Designing a minibinder against a bacterial tyrosine phosphatase domain

How does a small protein grip a surface that mixes charged and oily groups? This site, on a bacterial protein containing a tyrosine-specific phosphatase domain, is built mostly from loops and carries acidic, basic and nonpolar side chains. A binder must repay the cost of stripping water from whichever polar groups it buries. Every structure and outcome here is computed, and none rests on measurement.

Target sequence: MENIFWVFEKRLAGRPGPDEVPWDLGEIYGAGFRAILSLENNVDPAEIKNFGFEYLLAPMPDEIPPDDNSISAYKRLLPGAIDFIDVQISKGLPVLVHCHAGMDRTGMAIACFLVRHRGMAPKEALSKVRMTRPVALTSAGYEAAYFAVASSLV

Starting binder, 65 residues: QKMTKEERRRYRRRKAYFFVKLLENGLAALSPEEFEEMKRILDLMGQDPDEFLRRVEEARRKRRQ

This is the structural model for those sequences.
Amino acid sequence: MENIFWVFEKRLAGRPGPDEVPWDLGEIYGAGFRAILSLENNVDPAEIKNFGFEYLLAPMPDEIPPDDNSISAYKRLLPGAIDFIDVQISKGLPVLVHCHAGMDRTGMAIACFLVRHRGMAPKEALSKVRMTRPVALTSAGYEAAYFAVASSLV
Amino acid sequence: QKMTKEERRRYRRRKAYFFVKLLENGLAALSPEEFEEMKRILDLMGQDPDEFLRRVEEARRKRRQ
Repeated sequence: MENIFWVFEKRLAGRPGPDEVPWDLGEIYGAGFRAILSLENNVDPAEIKNFGFEYLLAPMPDEIPPDDNSISAYKRLLPGAIDFIDVQISKGLPVLVHCHAGMDRTGMAIACFLVRHRGMAPKEALSKVRMTRPVALTSAGYEAAYFAVASSLV
Repeated sequence: QKMTKEERRRYRRRKAYFFVKLLENGLAALSPEEFEEMKRILDLMGQDPDEFLRRVEEARRKRRQ
């Protein structure tokens, strides 16, 4: 499936949102996904839940560069969002994470999940995400914001 | 001066386009016009074009391994 960036094959992937790259929930389900984490409110949550996905909406700021309010919001919101990822994967339910572009917020959430729930050093987690999504966290200020947020998780 | 939401979406889309095109096809894939647009987009995002190109080259090297 195009535009899917698997960080853990058949377990955890990122994607652009459906308003950037249209999606079909049947195709997402057929690809093995059973849970969706939305980091932007660019979806129909009722449609996703009615299709049968485990679902969380955790909208996050997308400013370039992120300001202090954005970094505070990431620190506040990411623990719950990445705990959702961990819960679903622990149940054997593959997780799809998206924002609008599938770059900065998606990259941040997946990398922070690796730090908090897989014990990776922040640099190692960033490298792993960038293996499949090289543009992840490359917008101005996002790498620095990620390190600030990830350090609060160790 | 802050970018609007639509500007941020467009610039992320164009940056991802340029990165993927360069990753798959190298610098020759961009017309001179596209190369100048890439530099404008990176400047608006506060990003050094040389650093962007280094990241592309690093990703190309890793794909060949």

The binder's first helix supplies most of the contacts. Each candidate makes one substitution in the incumbent, the best design so far, and is compared with it.

Gly46→Ala scores far below the starting design. The binder's Gly46 lies in a loop and has no lasting contact with the target, yet with alanine the complex cannot be modelled reliably. Glycine reaches backbone angles that other residues find costly, so the loop's shape may be at stake.

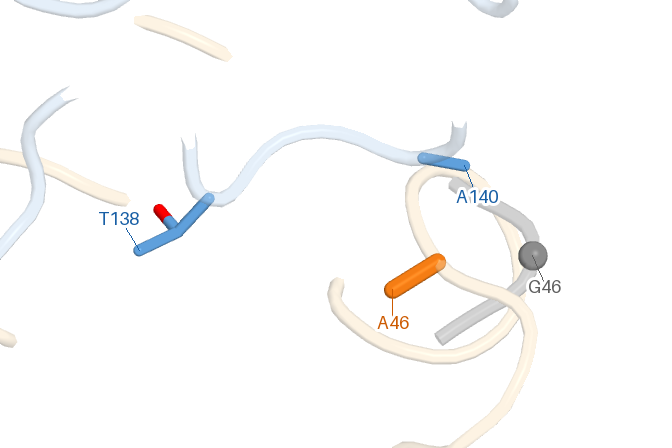
Gly46→Ala overlaid on the earlier pose near target Thr138 and Ala140, with the old side chain gray, the new one orange and target residues blue. Each close-up shows one of several predicted models, with close polar atoms joined by dashes; the text follows the consensus of the predictions, so the two can differ.

Met45→Leu is expected to hurt greatly. Methionine, in the binder's second helix, rests against target Ser139, and the leucine candidate finds no convincing placement. Both residues are nonpolar, but branched leucine may fit poorly where a flexible chain sat.

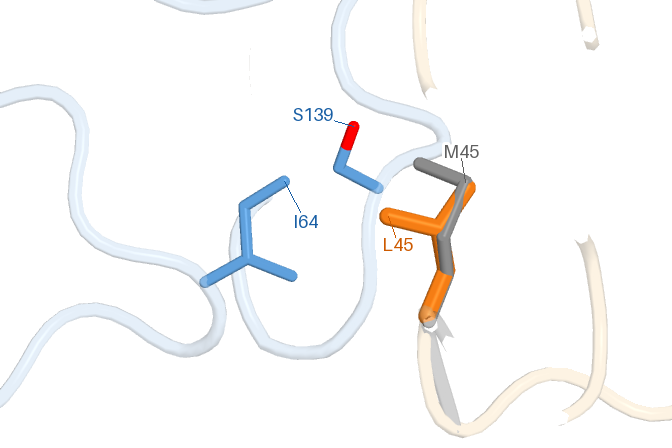
Met45→Leu overlaid on the earlier pose, with target Ile64 and Ser139.

With Gly46→Pro, the binder is predicted to bind far more weakly. Again a residue without a steady target contact is replaced, and the docking becomes uncertain. Proline's ring restricts the backbone, plausibly distorting the loop.

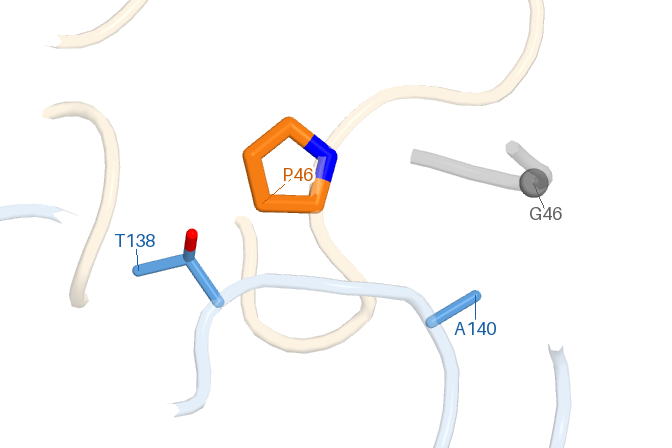
Gly46→Pro overlaid on the earlier pose, with target Thr138 and Ala140.

Arg8→Val falls far below the incumbent. From the first helix, arginine forms salt bridges with target Asp62 and Glu63, hydrogen-bonds to the Asp62 backbone, and lies against both residues and Ile64. Valine has neither the charge nor the reach, which probably explains why no dependable complex emerges.

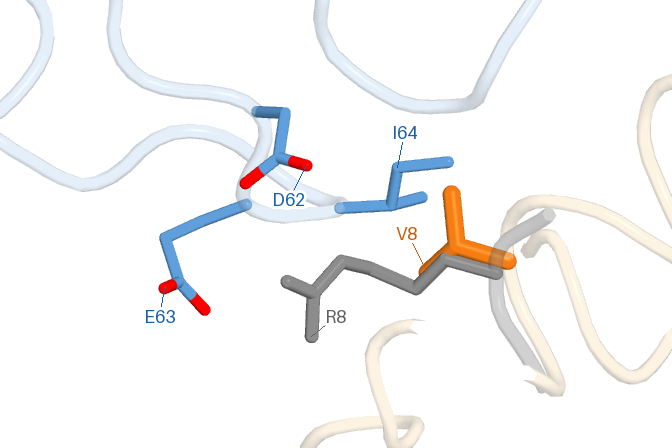
Arg8→Val beside target Asp62, Glu63 and Ile64.

Lys5→Glu is expected to hurt badly. This first-helix lysine pairs with target Glu40, whereas the glutamate candidate has no well-defined binding position. Reversing the charge presumably turns attraction into repulsion.

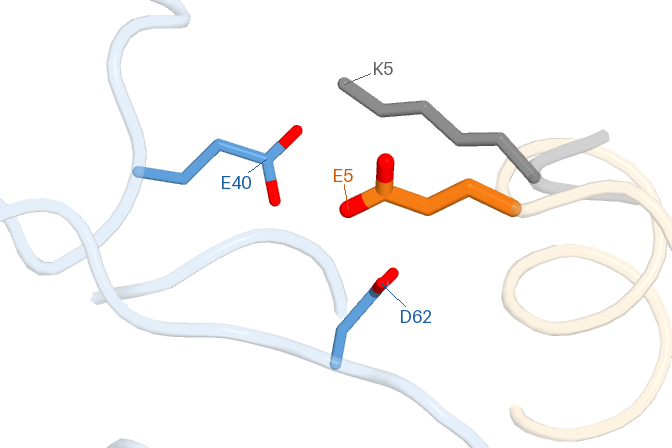
Lys5→Glu overlaid on the earlier pose, with target Glu40 and Asp62.

For Arg12→Leu, predicted binding is much weaker. This first-helix arginine bridges target Asp62 and Asp104, hydrogen-bonds to Tyr142 and the Asp62 backbone, and nestles against Ile64, Ala101 and Met103. The leucine candidate cannot be placed with confidence. Leucine could suit the nonpolar neighbours but would leave the acids without their partner.

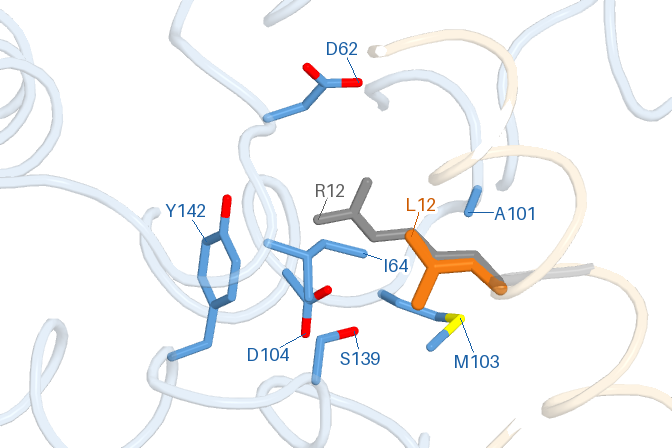
Arg12→Leu overlaid on the earlier pose, with target Asp62, Ile64, Ala101, Met103, Asp104, Ser139 and Tyr142.

Gly46→Trp scores far below the incumbent. The largest side chain at this loop position yields no trustworthy complex. Since small, rigid and bulky replacements all fare alike, the likely need is for glycine's backbone freedom or its lack of a side chain.

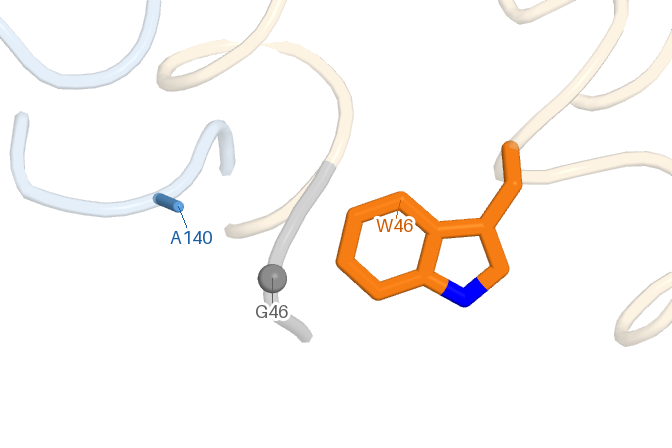
Gly46→Trp overlaid on the earlier pose, with target Ala140.

Lys2→Leu is expected to do considerable harm. Lysine, in the binder's opening loop, forms a salt bridge with target Asp67, and with leucine the binding arrangement is unresolved. Even this terminal charge may help orient the binder.

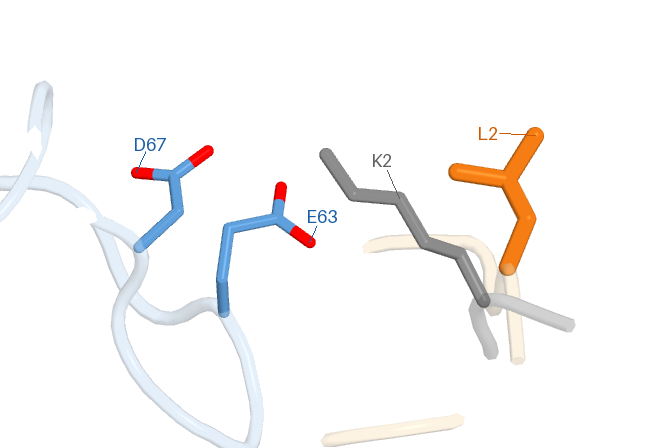
Lys2→Leu overlaid on the earlier pose, with target Glu63 and Asp67.

Ala16→Glu is predicted to bind more tightly and becomes the incumbent. Alanine, in the first helix, only grazes target Met103, Arg133 and Val135. Glutamate reaches Arg133 and forms a salt bridge, the likeliest source of the gain. Elsewhere, binder Lys15 acquires a hydrogen bond to target Ser139, while binder Met45 loses touch with that serine.

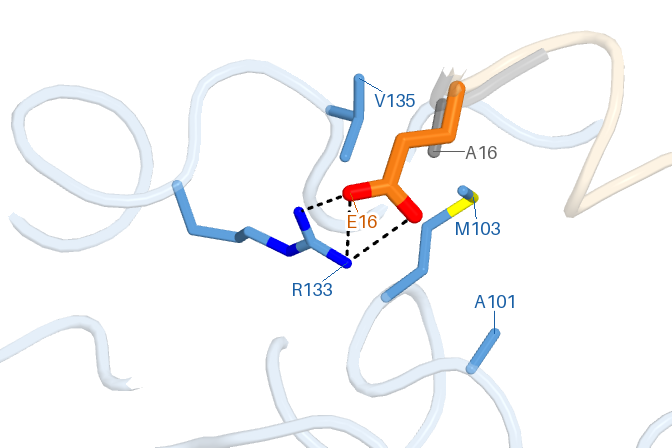
Ala16→Glu beside target Ala101, Met103, Arg133 and Val135.

Arg9→His scores about level with the incumbent and is not kept. In the first helix, arginine pairs with target Asp19 and Glu40 and leans on His100. Histidine, shorter and usually neutral, retains only the His100 contact. Perhaps these salt bridges barely repay the water they displace.

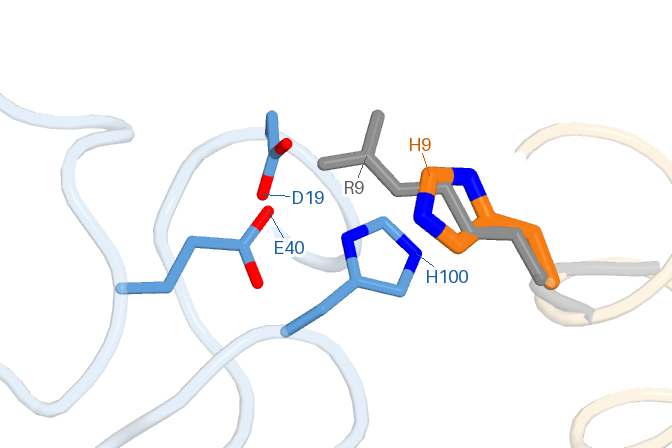
Arg9→His beside target Asp19, Glu40 and His100.

Lys5→Tyr is expected to hurt. Tyrosine lies against target Glu40 and hydrogen-bonds to it, replacing the salt bridge. The binder's Arg9 also loses its bridge to Glu40, and its Lys15 loses contact with target Met103 and the hydrogen bond to Ser139. Taken with the glutamate result, this suggests that position 5 prefers positive charge, with neutral less damaging than negative.

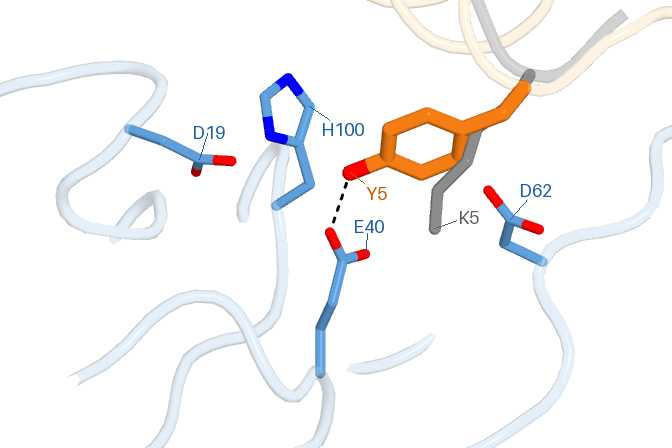
Lys5→Tyr beside target Asp19, Glu40, Asp62 and His100.

Predicted binding weakens with Phe19→Tyr. Either ring, projecting from the first helix, sits on target Pro134 and Val135, and binder Met45 even regains contact with target Ser139. The contacts do not explain the loss, though an added hydroxyl may be unwelcome on this nonpolar patch.

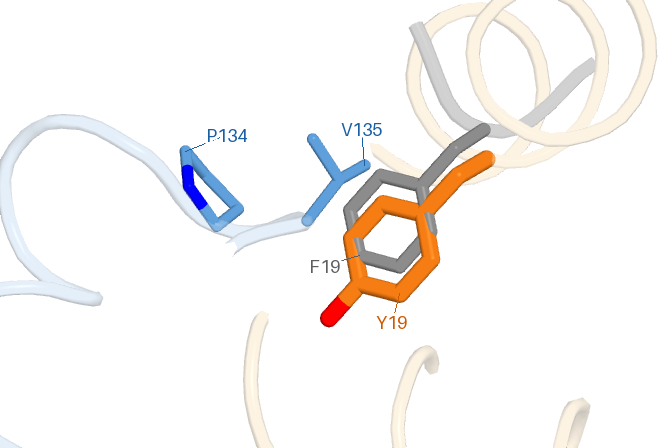
Phe19→Tyr beside target Pro134 and Val135.

Arg13→Ile makes little predicted difference, so the incumbent stands. Arginine, also in the first helix, touches target Glu20 and forms a salt bridge with it. Isoleucine gives up the bridge but touches both Glu20 and target Ala101, so nonpolar contact may offset the lost charge pair.

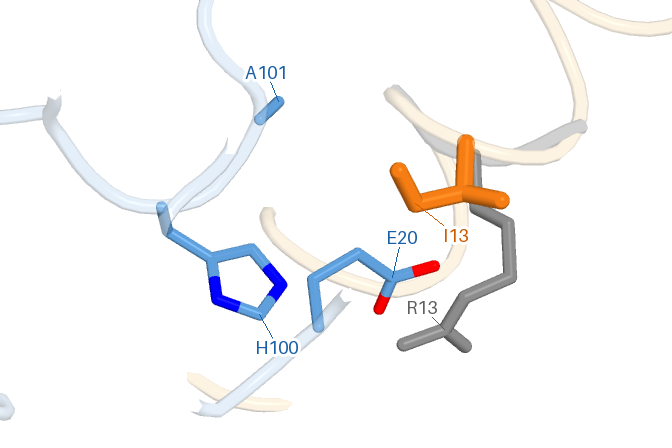
Arg13→Ile beside target Glu20, His100 and Ala101.

Arg55→Lys scores above the incumbent and is carried forward with Glu16. In the third helix, either residue pairs with target Glu143 while sitting near the like charge of target Arg130. Binder Lys15 shifts, settling against target Ser139 but losing its Met103 contact and its hydrogen bonds to Ser139 and the Thr138 backbone. These changes offer no clear reason for the gain.

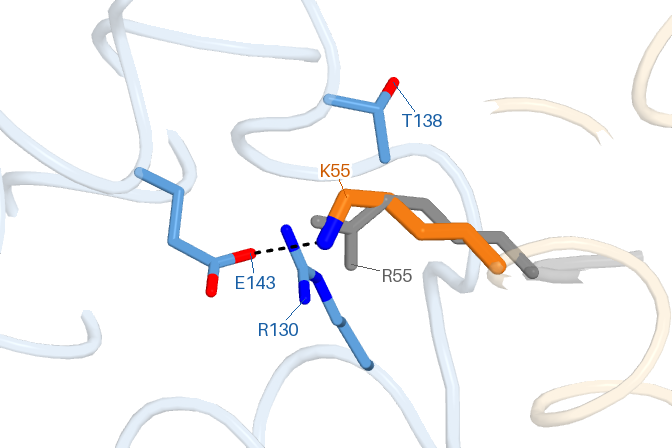
Arg55→Lys beside target Arg130, Thr138 and Glu143.

Lys62→Leu is expected to help and joins the incumbent. The binder's lysine, late in the third helix, hydrogen-bonds to target Ser127 and touches Met131, whereas leucine makes no persistent target contact. Meanwhile binder Arg9 gains a hydrogen bond to target His100, and binder Lys15 recovers its Met103 contact and Ser139 hydrogen bond. The benefit may be indirect, through better seating of the first helix.

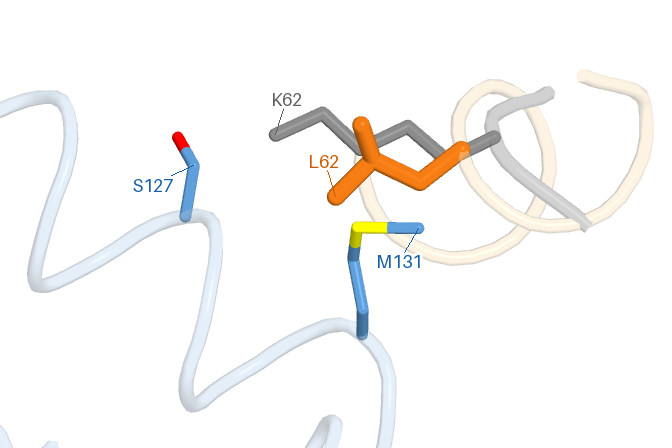
Lys62→Leu beside target Ser127 and Met131.

Arg12→Lys is predicted to bind more weakly and is set aside. Lysine keeps the salt bridge to target Asp104 and the contacts with Ile64 and Met103, but loses Asp62, Ala101 and Tyr142. Other binder-to-target contacts go too: Met3 with Ile64, Lys5 with Glu40, and the snug fit of Arg8 against Glu63. The loss is milder than with leucine, suggesting that charge helps but that arginine's broad guanidinium group is needed to reach several partners at once.

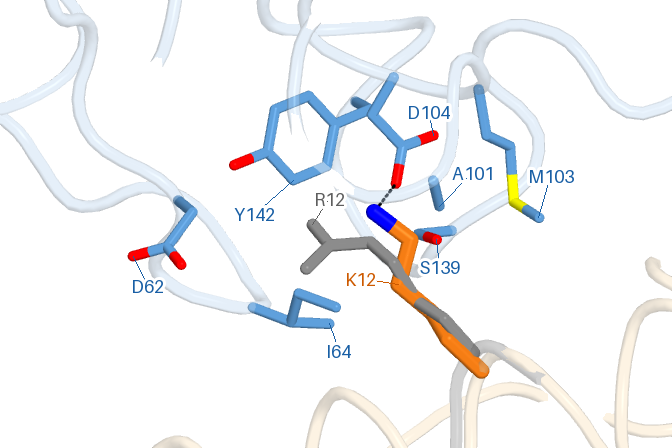
Arg12→Lys beside target Asp62, Ile64, Ala101, Met103, Asp104, Ser139 and Tyr142.

The best design overall combines Ala16→Glu, Arg55→Lys and Lys62→Leu. It scores far above the start, and its interface is predicted with confidence.

Final binder: QKMTKEERRRYRRRKEYFFVKLLENGLAALSPEEFEEMKRILDLMGQDPDEFLRKVEEARRLRRQ

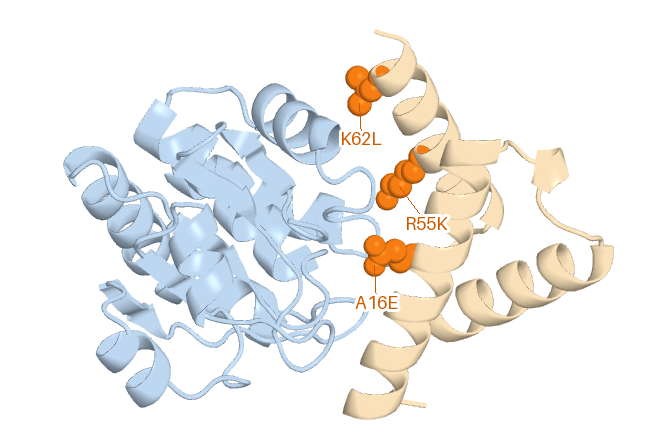
The final complex, with the target pale blue, the binder pale orange and side chains that differ from the start as orange spheres.

The predictions favor a binder that meets this target's acids with positive charge: arginine at binder position 8 for target Asp62 and Glu63, arginine at 12 for Asp62 and Asp104, lysine at 5 for Glu40, and lysine at 2, which pairs with Asp67 in the starting design. Binder positions 9 and 13 are more forgiving, accepting histidine and isoleucine respectively. Where the target offers Arg133, the preference is for glutamate at binder position 16, and its Pro134 and Val135 patch suits phenylalanine at 19 better than tyrosine.

Beyond the first helix, the predictions favor the binder's Met45, Gly46, Lys55 and Leu62, for reasons that direct contacts do not settle. They argue against removing or reversing the key positive charges, treating lysine and arginine as interchangeable, or putting a side chain at binder position 46.